Edits to an antibody Fv against a YdbS-like PH domain-containing protein from Bacteroidota

The target is a YdbS-like PH domain-containing protein from Bacteroidota, with this sequence: MKKYTASRLSEGNRIFPCEILMDDLAVTLKLPGFLNGKETTIPMNRISSVDIETPLVGYSTIIIETTGEGAIIAHGFTKAEVSEMKTTLLSKILKS
The starting antibody, heavy variable domain (H:) then light (L:), is: VH: EVQLVESGGGLVQPGGSLRLSCAASGFTSIVQVTHWVRQAPGKGLEWVASIRFRSGSTSYADSVKGRFTISADTSKNTAYLQMNSLRAEDTAVYYCARAKVIIGPGGYSDTGKGFAYWGQGTLVTVSS VL: DIQMTQSPSSLSASVGDRVTITCRASQSIDDYLAWYQQKPGKAPKLLIYSADTLQSGVPSRFSGSRSGTDFTLTISSLQPEDFATYYCQQHYDDPWTFGQGTKVEIK
Every structure and every binding outcome here is a computer prediction; none of it is an assay result. Residues are numbered sequentially along each chain.

Call the best design so far the parent sequence; at first, that is the starting antibody. We're deciding whether to order a mutant with four edits: asparagine in place of H:Ser109 and serine in place of H:Gly112, both in CDR-H3, proline in place of L:Tyr32 in CDR-L1, and serine in place of L:Asp93 in CDR-L3. Does it bind better or worse than the parent sequence?

Result: Worse; predicted binding drops sharply, and the parent sequence stays. H:Ser109 packs against target Thr40 and Ile72, while the other three original residues make only light contact. The mutant gives no trustworthy docked arrangement, so its new contacts can't be read. Asparagine is bulkier than serine and may crowd that spot, but four edits arrive together and none can be singled out.

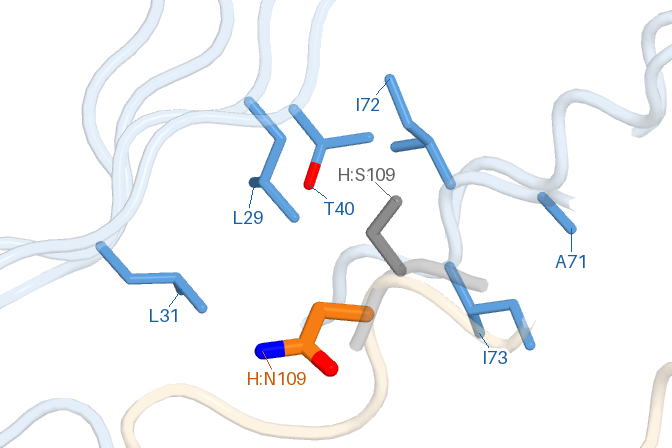
Asparagine in place of H:Ser109, with the old side chain gray, the new one orange and target residues including Thr40, Ile72 and Ile73 blue. Dashes in these pictures mark polar contacts in a single prediction; only those that persist from model to model count as bonds in the text.

True or false: isoleucine in place of H:Val33 in CDR-H1, arginine in place of H:Thr111 in CDR-H3 and valine in place of L:Tyr32 in CDR-L1 together make a weaker binder of the target.

Result: False; the mutant is predicted to be a stronger binder, and it becomes the parent sequence. H:Thr111 only grazes target Gly70, whereas H:Arg111 packs on Thr40, probably because arginine reaches further. H:Ile33 touches Gly68 as well as Glu69, and L:Val32 gives up a light contact with Pro43 and Arg46. Elsewhere H:Arg54 gains Glu53, H:Ile103 gains Ile73 and H:Pro105 gains Glu11, while H:Ile102 loses Lys38. The gain belongs to the set.

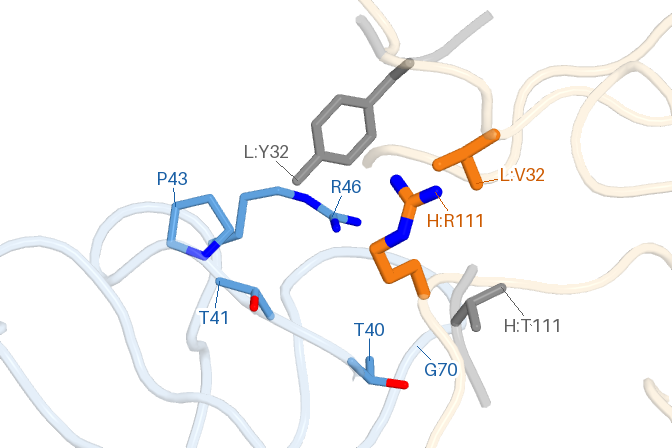
Arginine in place of H:Thr111 and valine in place of L:Tyr32, with target Thr40, Thr41, Pro43, Arg46 and Gly70.

What is your best estimate: does isoleucine in place of H:Arg52, in CDR-H2, strengthen, weaken or preserve binding?

Result: Weakens, by this computed estimate, and by a large margin; the parent sequence stays. H:Arg52 forms a salt bridge with target Glu65, and its side chain hydrogen-bonds to the backbone of Thr66 and Gly68. Isoleucine has neither charge nor a polar group, so it can't replace those contacts, which likely explains the loss. The model finds no dependable pose for the mutant. This edit stands alone, so the predicted drop is its own.

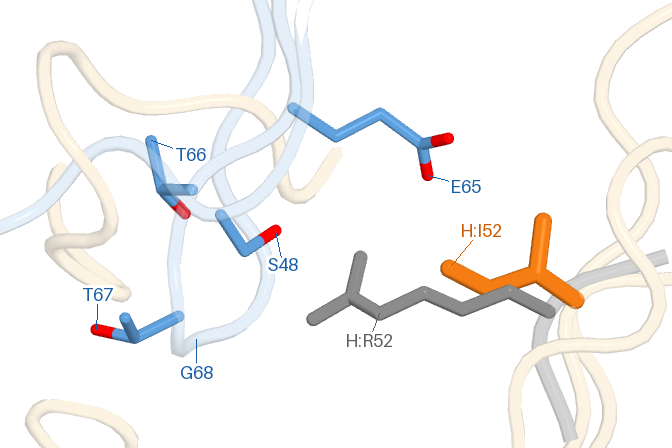
Isoleucine in place of H:Arg52, laid onto the earlier design's pose, with target Ser48, Glu65, Thr66, Thr67 and Gly68.

Now we consider ordering a mutant with aspartate in place of H:Phe115 in CDR-H3 and phenylalanine in place of L:Tyr92 in CDR-L3. Better or worse than the parent sequence?

Result: Worse; binding is predicted to drop, and the parent sequence stays. L:Phe92 keeps both the packing on target Arg46 and the backbone hydrogen bond to it. H:Phe115 lightly touches Glu69, and H:Asp115 has no steady contact; a negative charge near that glutamate is a plausible cost. Nearby, L:Asp94 pairs with Thr67 through the backbone but now sits close to Glu69, like charge facing like. L:Trp96 gains a hydrogen bond to Glu69 but loses its packing on Gly68, and H:Ser109 loses Ile72. The two edits aren't separated.

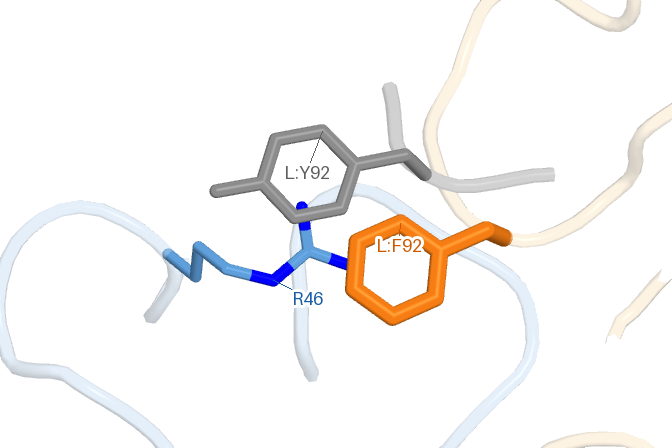
Phenylalanine in place of L:Tyr92, with target Arg46.

True or false: tyrosine in place of H:Val31 in CDR-H1, with histidine in place of L:Asp93 in CDR-L3, makes a weaker binder.

Result: False; it is predicted to become a stronger one, and this mutant is the new parent sequence. H:Val31 packs on target Glu65 and Ile73; H:Tyr31 packs on Ile63 and Ile73, where its larger aromatic surface plausibly suits two greasy neighbors. L:Asp93 has a hydrogen bond to Thr67, which L:His93 exchanges for packing. H:Ser109 also gains Leu29, and H:Arg111 gains Ile42 and a backbone hydrogen bond to Arg46, while H:Ile30 loses Ile63 and H:Ile103 loses Ile73. Credit is shared.

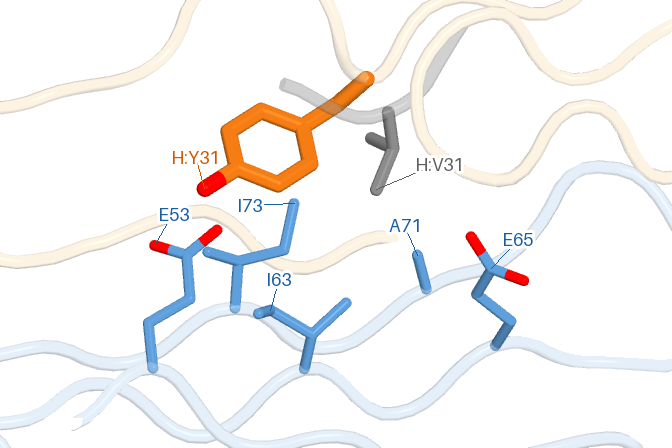
Tyrosine in place of H:Val31, with target Glu53, Ile63, Glu65, Ala71 and Ile73.

Does a mutant with tyrosine in place of L:Val32 in CDR-L1 and serine in place of L:His91 in CDR-L3 strengthen, weaken or preserve binding, by your best estimate?

Result: Weakens, by this computed estimate, and heavily; the parent sequence stays. L:Val32 only brushes target Arg46, but L:His91 packs on Glu69 and pairs with it backbone to backbone. Serine offers less surface for that packing, a possible reason. The mutant's pose is too uncertain to interpret, and this pair alone can't say which edit matters.

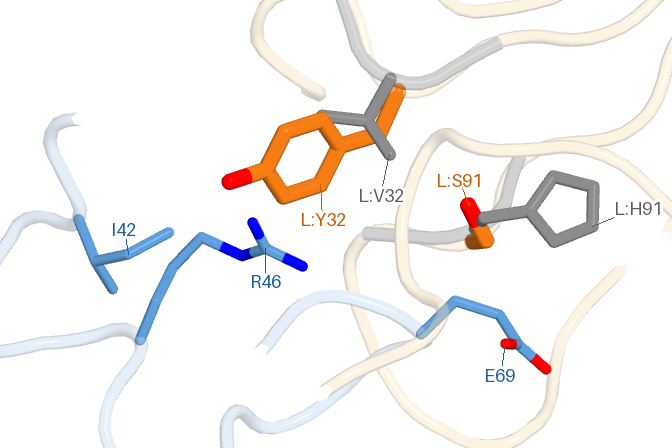
Serine in place of L:His91 and tyrosine in place of L:Val32, laid onto the earlier design's pose, with target Ile42, Arg46 and Glu69.

Should we order the mutant with methionine in place of H:Tyr108 in CDR-H3 and asparagine in place of L:His91 in CDR-L3? Is it better or worse than the parent sequence?

Result: Worse; predicted binding falls a long way, and the parent sequence stays. H:Tyr108 packs on target Ile73 and pairs with its backbone, and L:His91 does the same with Glu69. Both edits remove an aromatic ring from a packed position, which may be what hurts. No reliable complex emerges, and the two effects remain tangled.

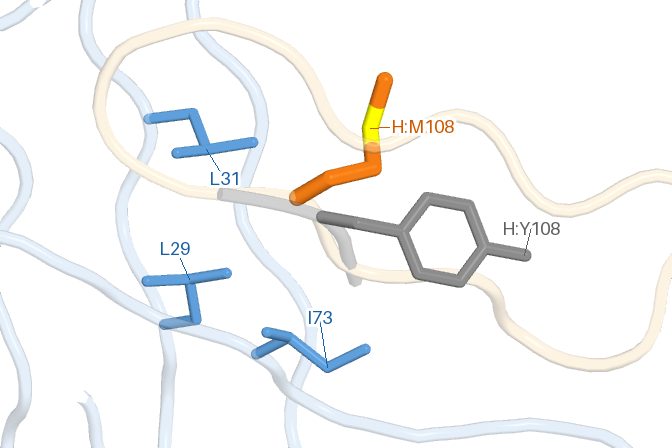
Methionine in place of H:Tyr108, with target Leu29, Leu31 and Ile73.

True or false: serine in place of L:His91, this time as the only edit, makes a weaker binder.

Result: True; it is predicted to become much weaker, and the parent sequence stays. Here the earlier pair is pulled apart: this edit is enough for a large predicted loss without any change at L:Val32. L:His91 packs on target Glu69 and shares a backbone pairing with it. Serine is small and has no ring, so weaker packing is the likely reason, though the mutant's own contacts can't be trusted.

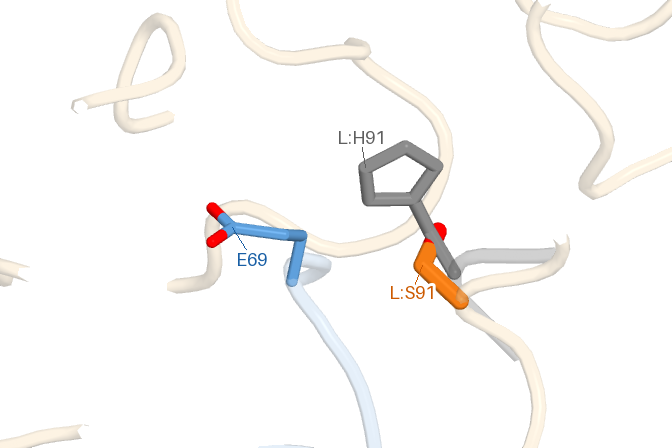
Serine in place of L:His91, laid onto the earlier design's pose, with target Glu69.

Your best estimate, please: does threonine in place of H:Asp110, in CDR-H3, strengthen, weaken or preserve binding?

Result: Weakens, by this computed estimate, and strongly; the parent sequence stays. Yet H:Thr110 keeps the backbone pairing with target Ala71, and its side chain adds hydrogen bonds to the backbone of Glu69 and Ala71. H:Ala99 also gains packing on Glu69. Against that, H:Pro105 loses Glu11, and H:Ser109 loses Leu29 and its backbone hydrogen bond to Lys38. These contacts don't fully explain so large a drop.

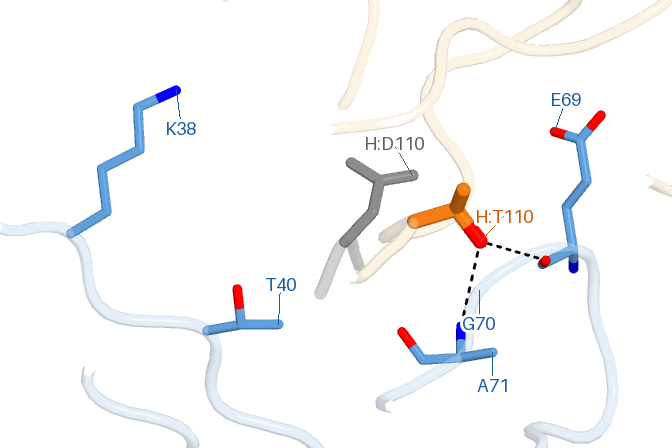
Threonine in place of H:Asp110, with target Lys38, Thr40, Glu69, Gly70 and Ala71.

Next comes a mutant with arginine in place of H:Tyr31 and tyrosine in place of H:Ile33, both in CDR-H1, plus isoleucine in place of H:Pro105 and leucine in place of H:Tyr108, both in CDR-H3. If we order it, does it bind better or worse?

Result: Worse; a large drop is predicted, and the parent sequence stays. H:Tyr31 packs on target Ile63 and Ile73, H:Ile33 on Glu69, H:Pro105 on Glu11 and Gly12, and H:Tyr108 on Ile73. Arginine puts a charge beside two isoleucines, which may be unfavorable. With four edits and no settled pose, the blame can't be divided.

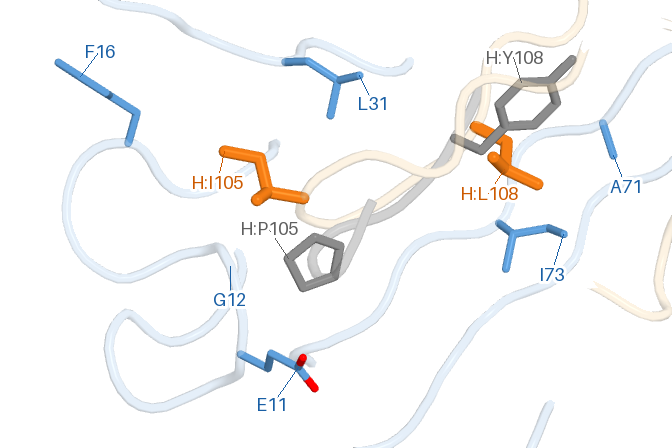
Leucine in place of H:Tyr108 and isoleucine in place of H:Pro105, with target residues including Glu11, Gly12, Leu31 and Ile73.

True or false: phenylalanine in place of H:Arg54 and glycine in place of H:Ser55, in CDR-H2, with histidine in place of H:Pro105 and leucine in place of H:Gly106, in CDR-H3, make a weaker binder.

Result: True; it is predicted to become far weaker, and the parent sequence stays. H:Arg54 has salt bridges to target Asp51 and Glu53 and packs on both and on Ile63. Phenylalanine can't supply the positive charge, a likely part of the loss. H:Ser55 only grazes Glu65, H:Pro105 packs on Glu11 and Gly12, and H:Gly106 pairs with the backbone of His75. The prediction offers no firm view of the mutant bound, and no edit is isolated.

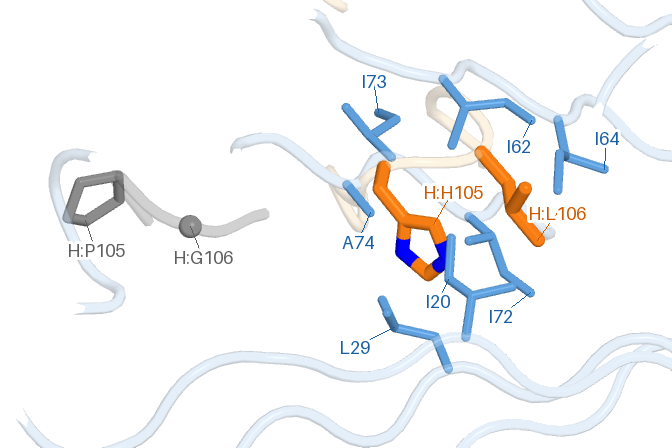
Histidine in place of H:Pro105 and leucine in place of H:Gly106, laid onto the earlier design's pose, with target residues including Leu29, Ile72, Ile73 and Ala74.

Does valine in place of L:Pro95, in CDR-L3, strengthen, weaken or preserve binding, by your best estimate?

Result: Strengthens, by this computed estimate, and the mutant becomes the parent sequence. Neither L:Pro95 nor L:Val95 has a steady contact with the target. Next door, L:Trp96 gains packing on Glu69, while H:Ile33 loses its own. Any benefit is therefore probably indirect, and the contacts don't really explain it. The edit is alone, though, so the predicted gain is its own.

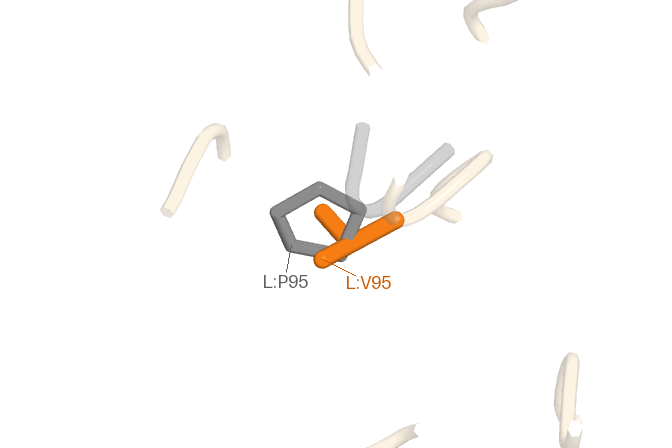
Valine in place of L:Pro95, with no target residue close enough to be drawn.

We could order a mutant with glycine in place of H:Ala99 and arginine in place of H:Pro105, in CDR-H3, tyrosine in place of L:Val32 in CDR-L1 and aspartate in place of L:His93 in CDR-L3. Better or worse than the parent sequence?

Result: Worse; predicted binding drops steeply, and the parent sequence stays. H:Gly99 loses a light touch on target Glu69, H:Arg105 keeps only a faint contact with Gly12 where proline packs on Glu11 and Gly12, and L:Asp93 grazes Thr67 and Gly68 where histidine packs on Thr67. L:Tyr32 lightly touches Arg46 and Gly70. H:Arg52 regains its salt bridge with Glu65 and L:His91 gains a hydrogen bond to Glu69, but H:His35 loses one there, and H:Ser109 loses Leu29 and its backbone bond to Lys38. Lost packing is the likeliest reason, shared among the edits.

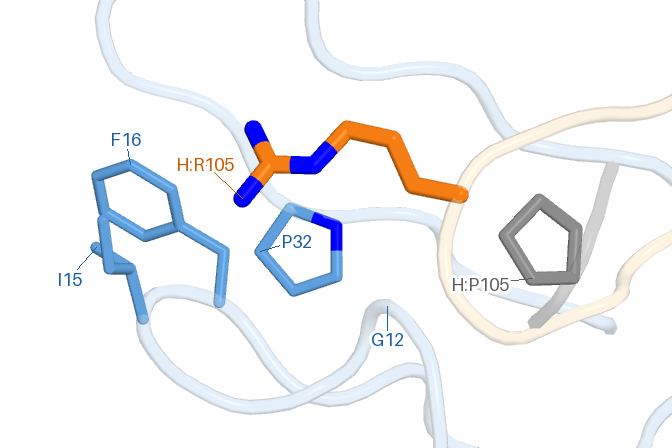
Arginine in place of H:Pro105, with the old binder laid onto the new pose and target Gly12, Ile15, Phe16 and Pro32.

True or false: tryptophan in place of H:Arg52 in CDR-H2, aspartate in place of H:Ser109 in CDR-H3 and isoleucine in place of L:Tyr92 in CDR-L3 make a weaker binder.

Result: True; it is predicted to become much weaker, and the parent sequence stays. H:Arg52 hydrogen-bonds to the backbone of target Thr66 and Gly68. H:Ser109 packs on Leu29, Thr40 and Ile72, with hydrogen bonds to Thr40 and, from its backbone, to Lys38. L:Tyr92 packs on Arg46 and has backbone hydrogen bonds to Arg46, Thr67 and Gly68. Tryptophan lacks arginine's charge, and isoleucine at that position already fails alone, so this edit is a reasonable suspect. The pose is unreliable and the other two edits may contribute.

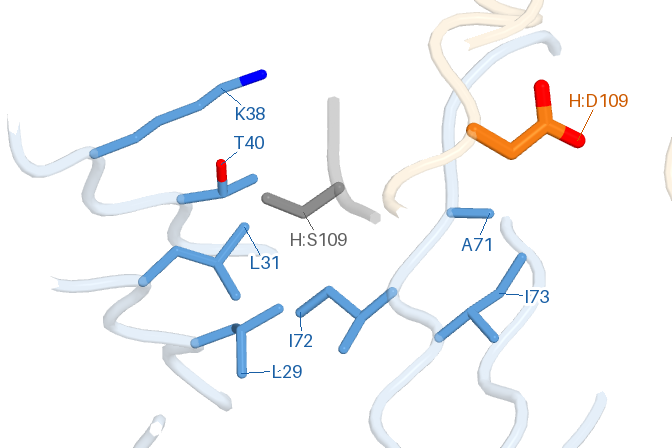
Aspartate in place of H:Ser109, laid onto the earlier design's pose, with target residues including Leu29, Lys38, Thr40 and Ile72.

What is your best estimate for valine in place of H:Ile33 in CDR-H1, glycine in place of H:Ala99 in CDR-H3 and aspartate in place of L:His93 in CDR-L3: stronger, weaker or unchanged binding?

Result: Weakens, by this computed estimate, and by a wide margin; the parent sequence stays. H:Val33 loses isoleucine's light touch on target Gly68 and Glu69, H:Gly99 still grazes Glu69, and L:Asp93 again trades packing on Thr67 for faint contact with Thr67 and Gly68. H:Arg52 gains Glu65, but H:His35 loses its hydrogen bond to Glu69, and H:Ser109 loses Leu29 and Lys38. Smaller side chains at two positions may leave less to pack, though no single edit is isolated.

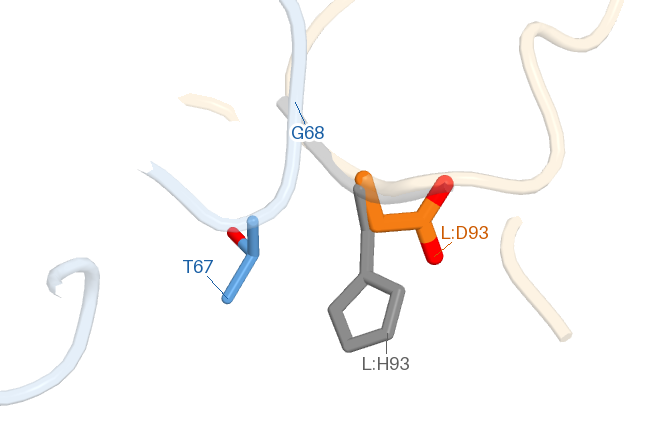
Aspartate in place of L:His93, with target Thr67 and Gly68.

Now a mutant with phenylalanine in place of H:Tyr31 in CDR-H1 and three CDR-H3 edits: valine in place of H:Ala99, alanine in place of H:Gly106 and alanine in place of H:Ser109. If we order it, is it better or worse than the parent sequence?

Result: Better; binding is predicted to improve, and this mutant becomes the parent sequence. H:Phe31 keeps target Ile63 and Ile73. H:Val99 packs on Glu69 where alanine only grazes it, and H:Ala106 adds packing on Gly12 while keeping its backbone pairing with His75. H:Ala109 gives up Ile72 and the hydrogen bond to Thr40, but keeps Leu29, Thr40 and the backbone bond to Lys38. Light-chain contacts shift too: L:Asp94 gains Thr67 and Gly68, and L:Trp96 a hydrogen bond to Glu69, while L:Tyr92 loses its bond to Arg46, L:His93 loses Thr67 and H:Phe115 loses Glu69. Slightly larger nonpolar side chains at 99 and 106 may help, but the credit is joint.

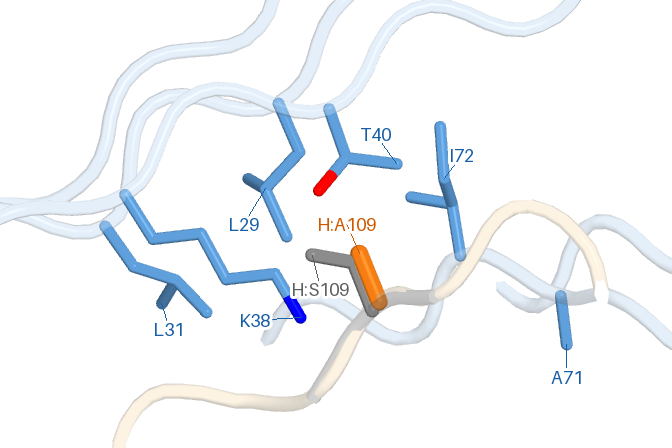
Alanine in place of H:Ser109, with target Leu29, Leu31, Lys38, Thr40, Ala71 and Ile72.

True or false: tyrosine in place of H:Phe31 in CDR-H1 and tyrosine in place of H:Gly112 in CDR-H3 make a weaker binder.

Result: True; it is predicted to become far weaker, and the parent sequence stays. H:Tyr31 keeps target Ile73 but loses Ile63, and H:Tyr112 packs on Gly70. There are gains: H:Arg52 with Glu65, H:Tyr108 with Leu31, and a salt bridge from H:Asp110 to Lys38. But H:Pro105 loses Glu11 and Gly12, and H:Ala106 loses Gly12. A bulky side chain in place of glycine may disturb the loop, though the edits aren't separated.

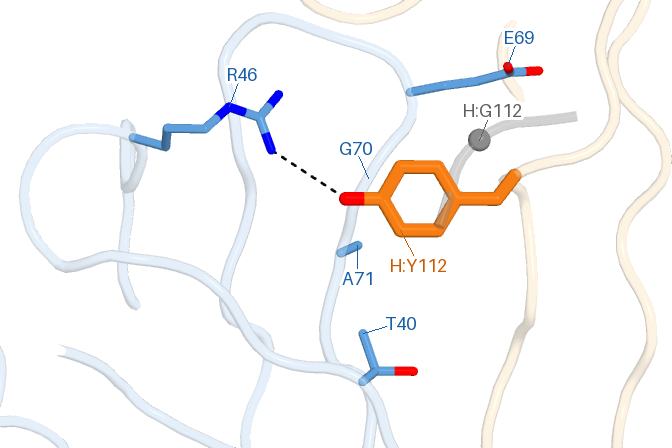
Tyrosine in place of H:Gly112, with the old binder laid onto the new pose and target Thr40, Arg46, Glu69, Gly70 and Ala71.

The best design overall is therefore the mutant carrying H:Phe31, H:Val99, H:Ala106 and H:Ala109 on top of the earlier accepted edits, and it is predicted to bind far better than the starting antibody: VH: EVQLVESGGGLVQPGGSLRLSCAASGFTSIFQITHWVRQAPGKGLEWVASIRFRSGSTSYADSVKGRFTISADTSKNTAYLQMNSLRAEDTAVYYCARVKVIIGPAGYADRGKGFAYWGQGTLVTVSS VL: DIQMTQSPSSLSASVGDRVTITCRASQSIDDVLAWYQQKPGKAPKLLIYSADTLQSGVPSRFSGSRSGTDFTLTISSLQPEDFATYYCQQHYHDVWTFGQGTKVEIK

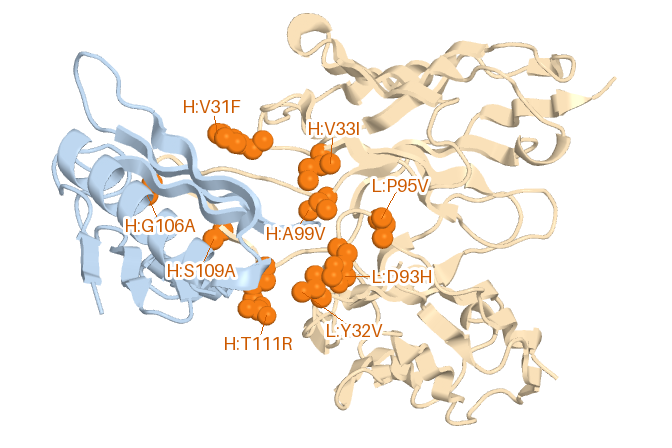
The whole final complex, target pale blue and binder pale orange, with the side chains that differ from the start as orange spheres.

So what does this target want from a binder? The predictions favor positive charge from CDR-H2 against its acidic patch: H:Arg52 by Glu65 and the backbone of Thr66 and Gly68, and H:Arg54 by Asp51 and Glu53. Replacing H:Arg52 with isoleucine is costly by itself; the evidence at H:Arg54 comes only from a group of edits. They favor an aromatic side chain at H:31 over Ile63 and Ile73, and histidine at L:91 against Glu69, where serine alone is enough for a large loss.

In CDR-H3, the predictions favor keeping H:Asp110, since threonine alone fails for reasons the contacts leave unclear. They also favor a small residue at H:109, a modest nonpolar one at H:99, alanine at H:106, arginine at H:111, and the original H:Pro105, H:Tyr108 and H:Gly112, but these lessons rest on edits made together. The same caution covers isoleucine at H:33, valine at L:32 and histidine at L:93. Valine at L:95 helps on its own, without touching the target.

What to avoid, on these predictions, is removing H:Arg52's charge or shrinking L:His91. More tentatively, avoid adding acid near Glu69, bulk at H:112, or a larger polar or acidic side chain at H:109.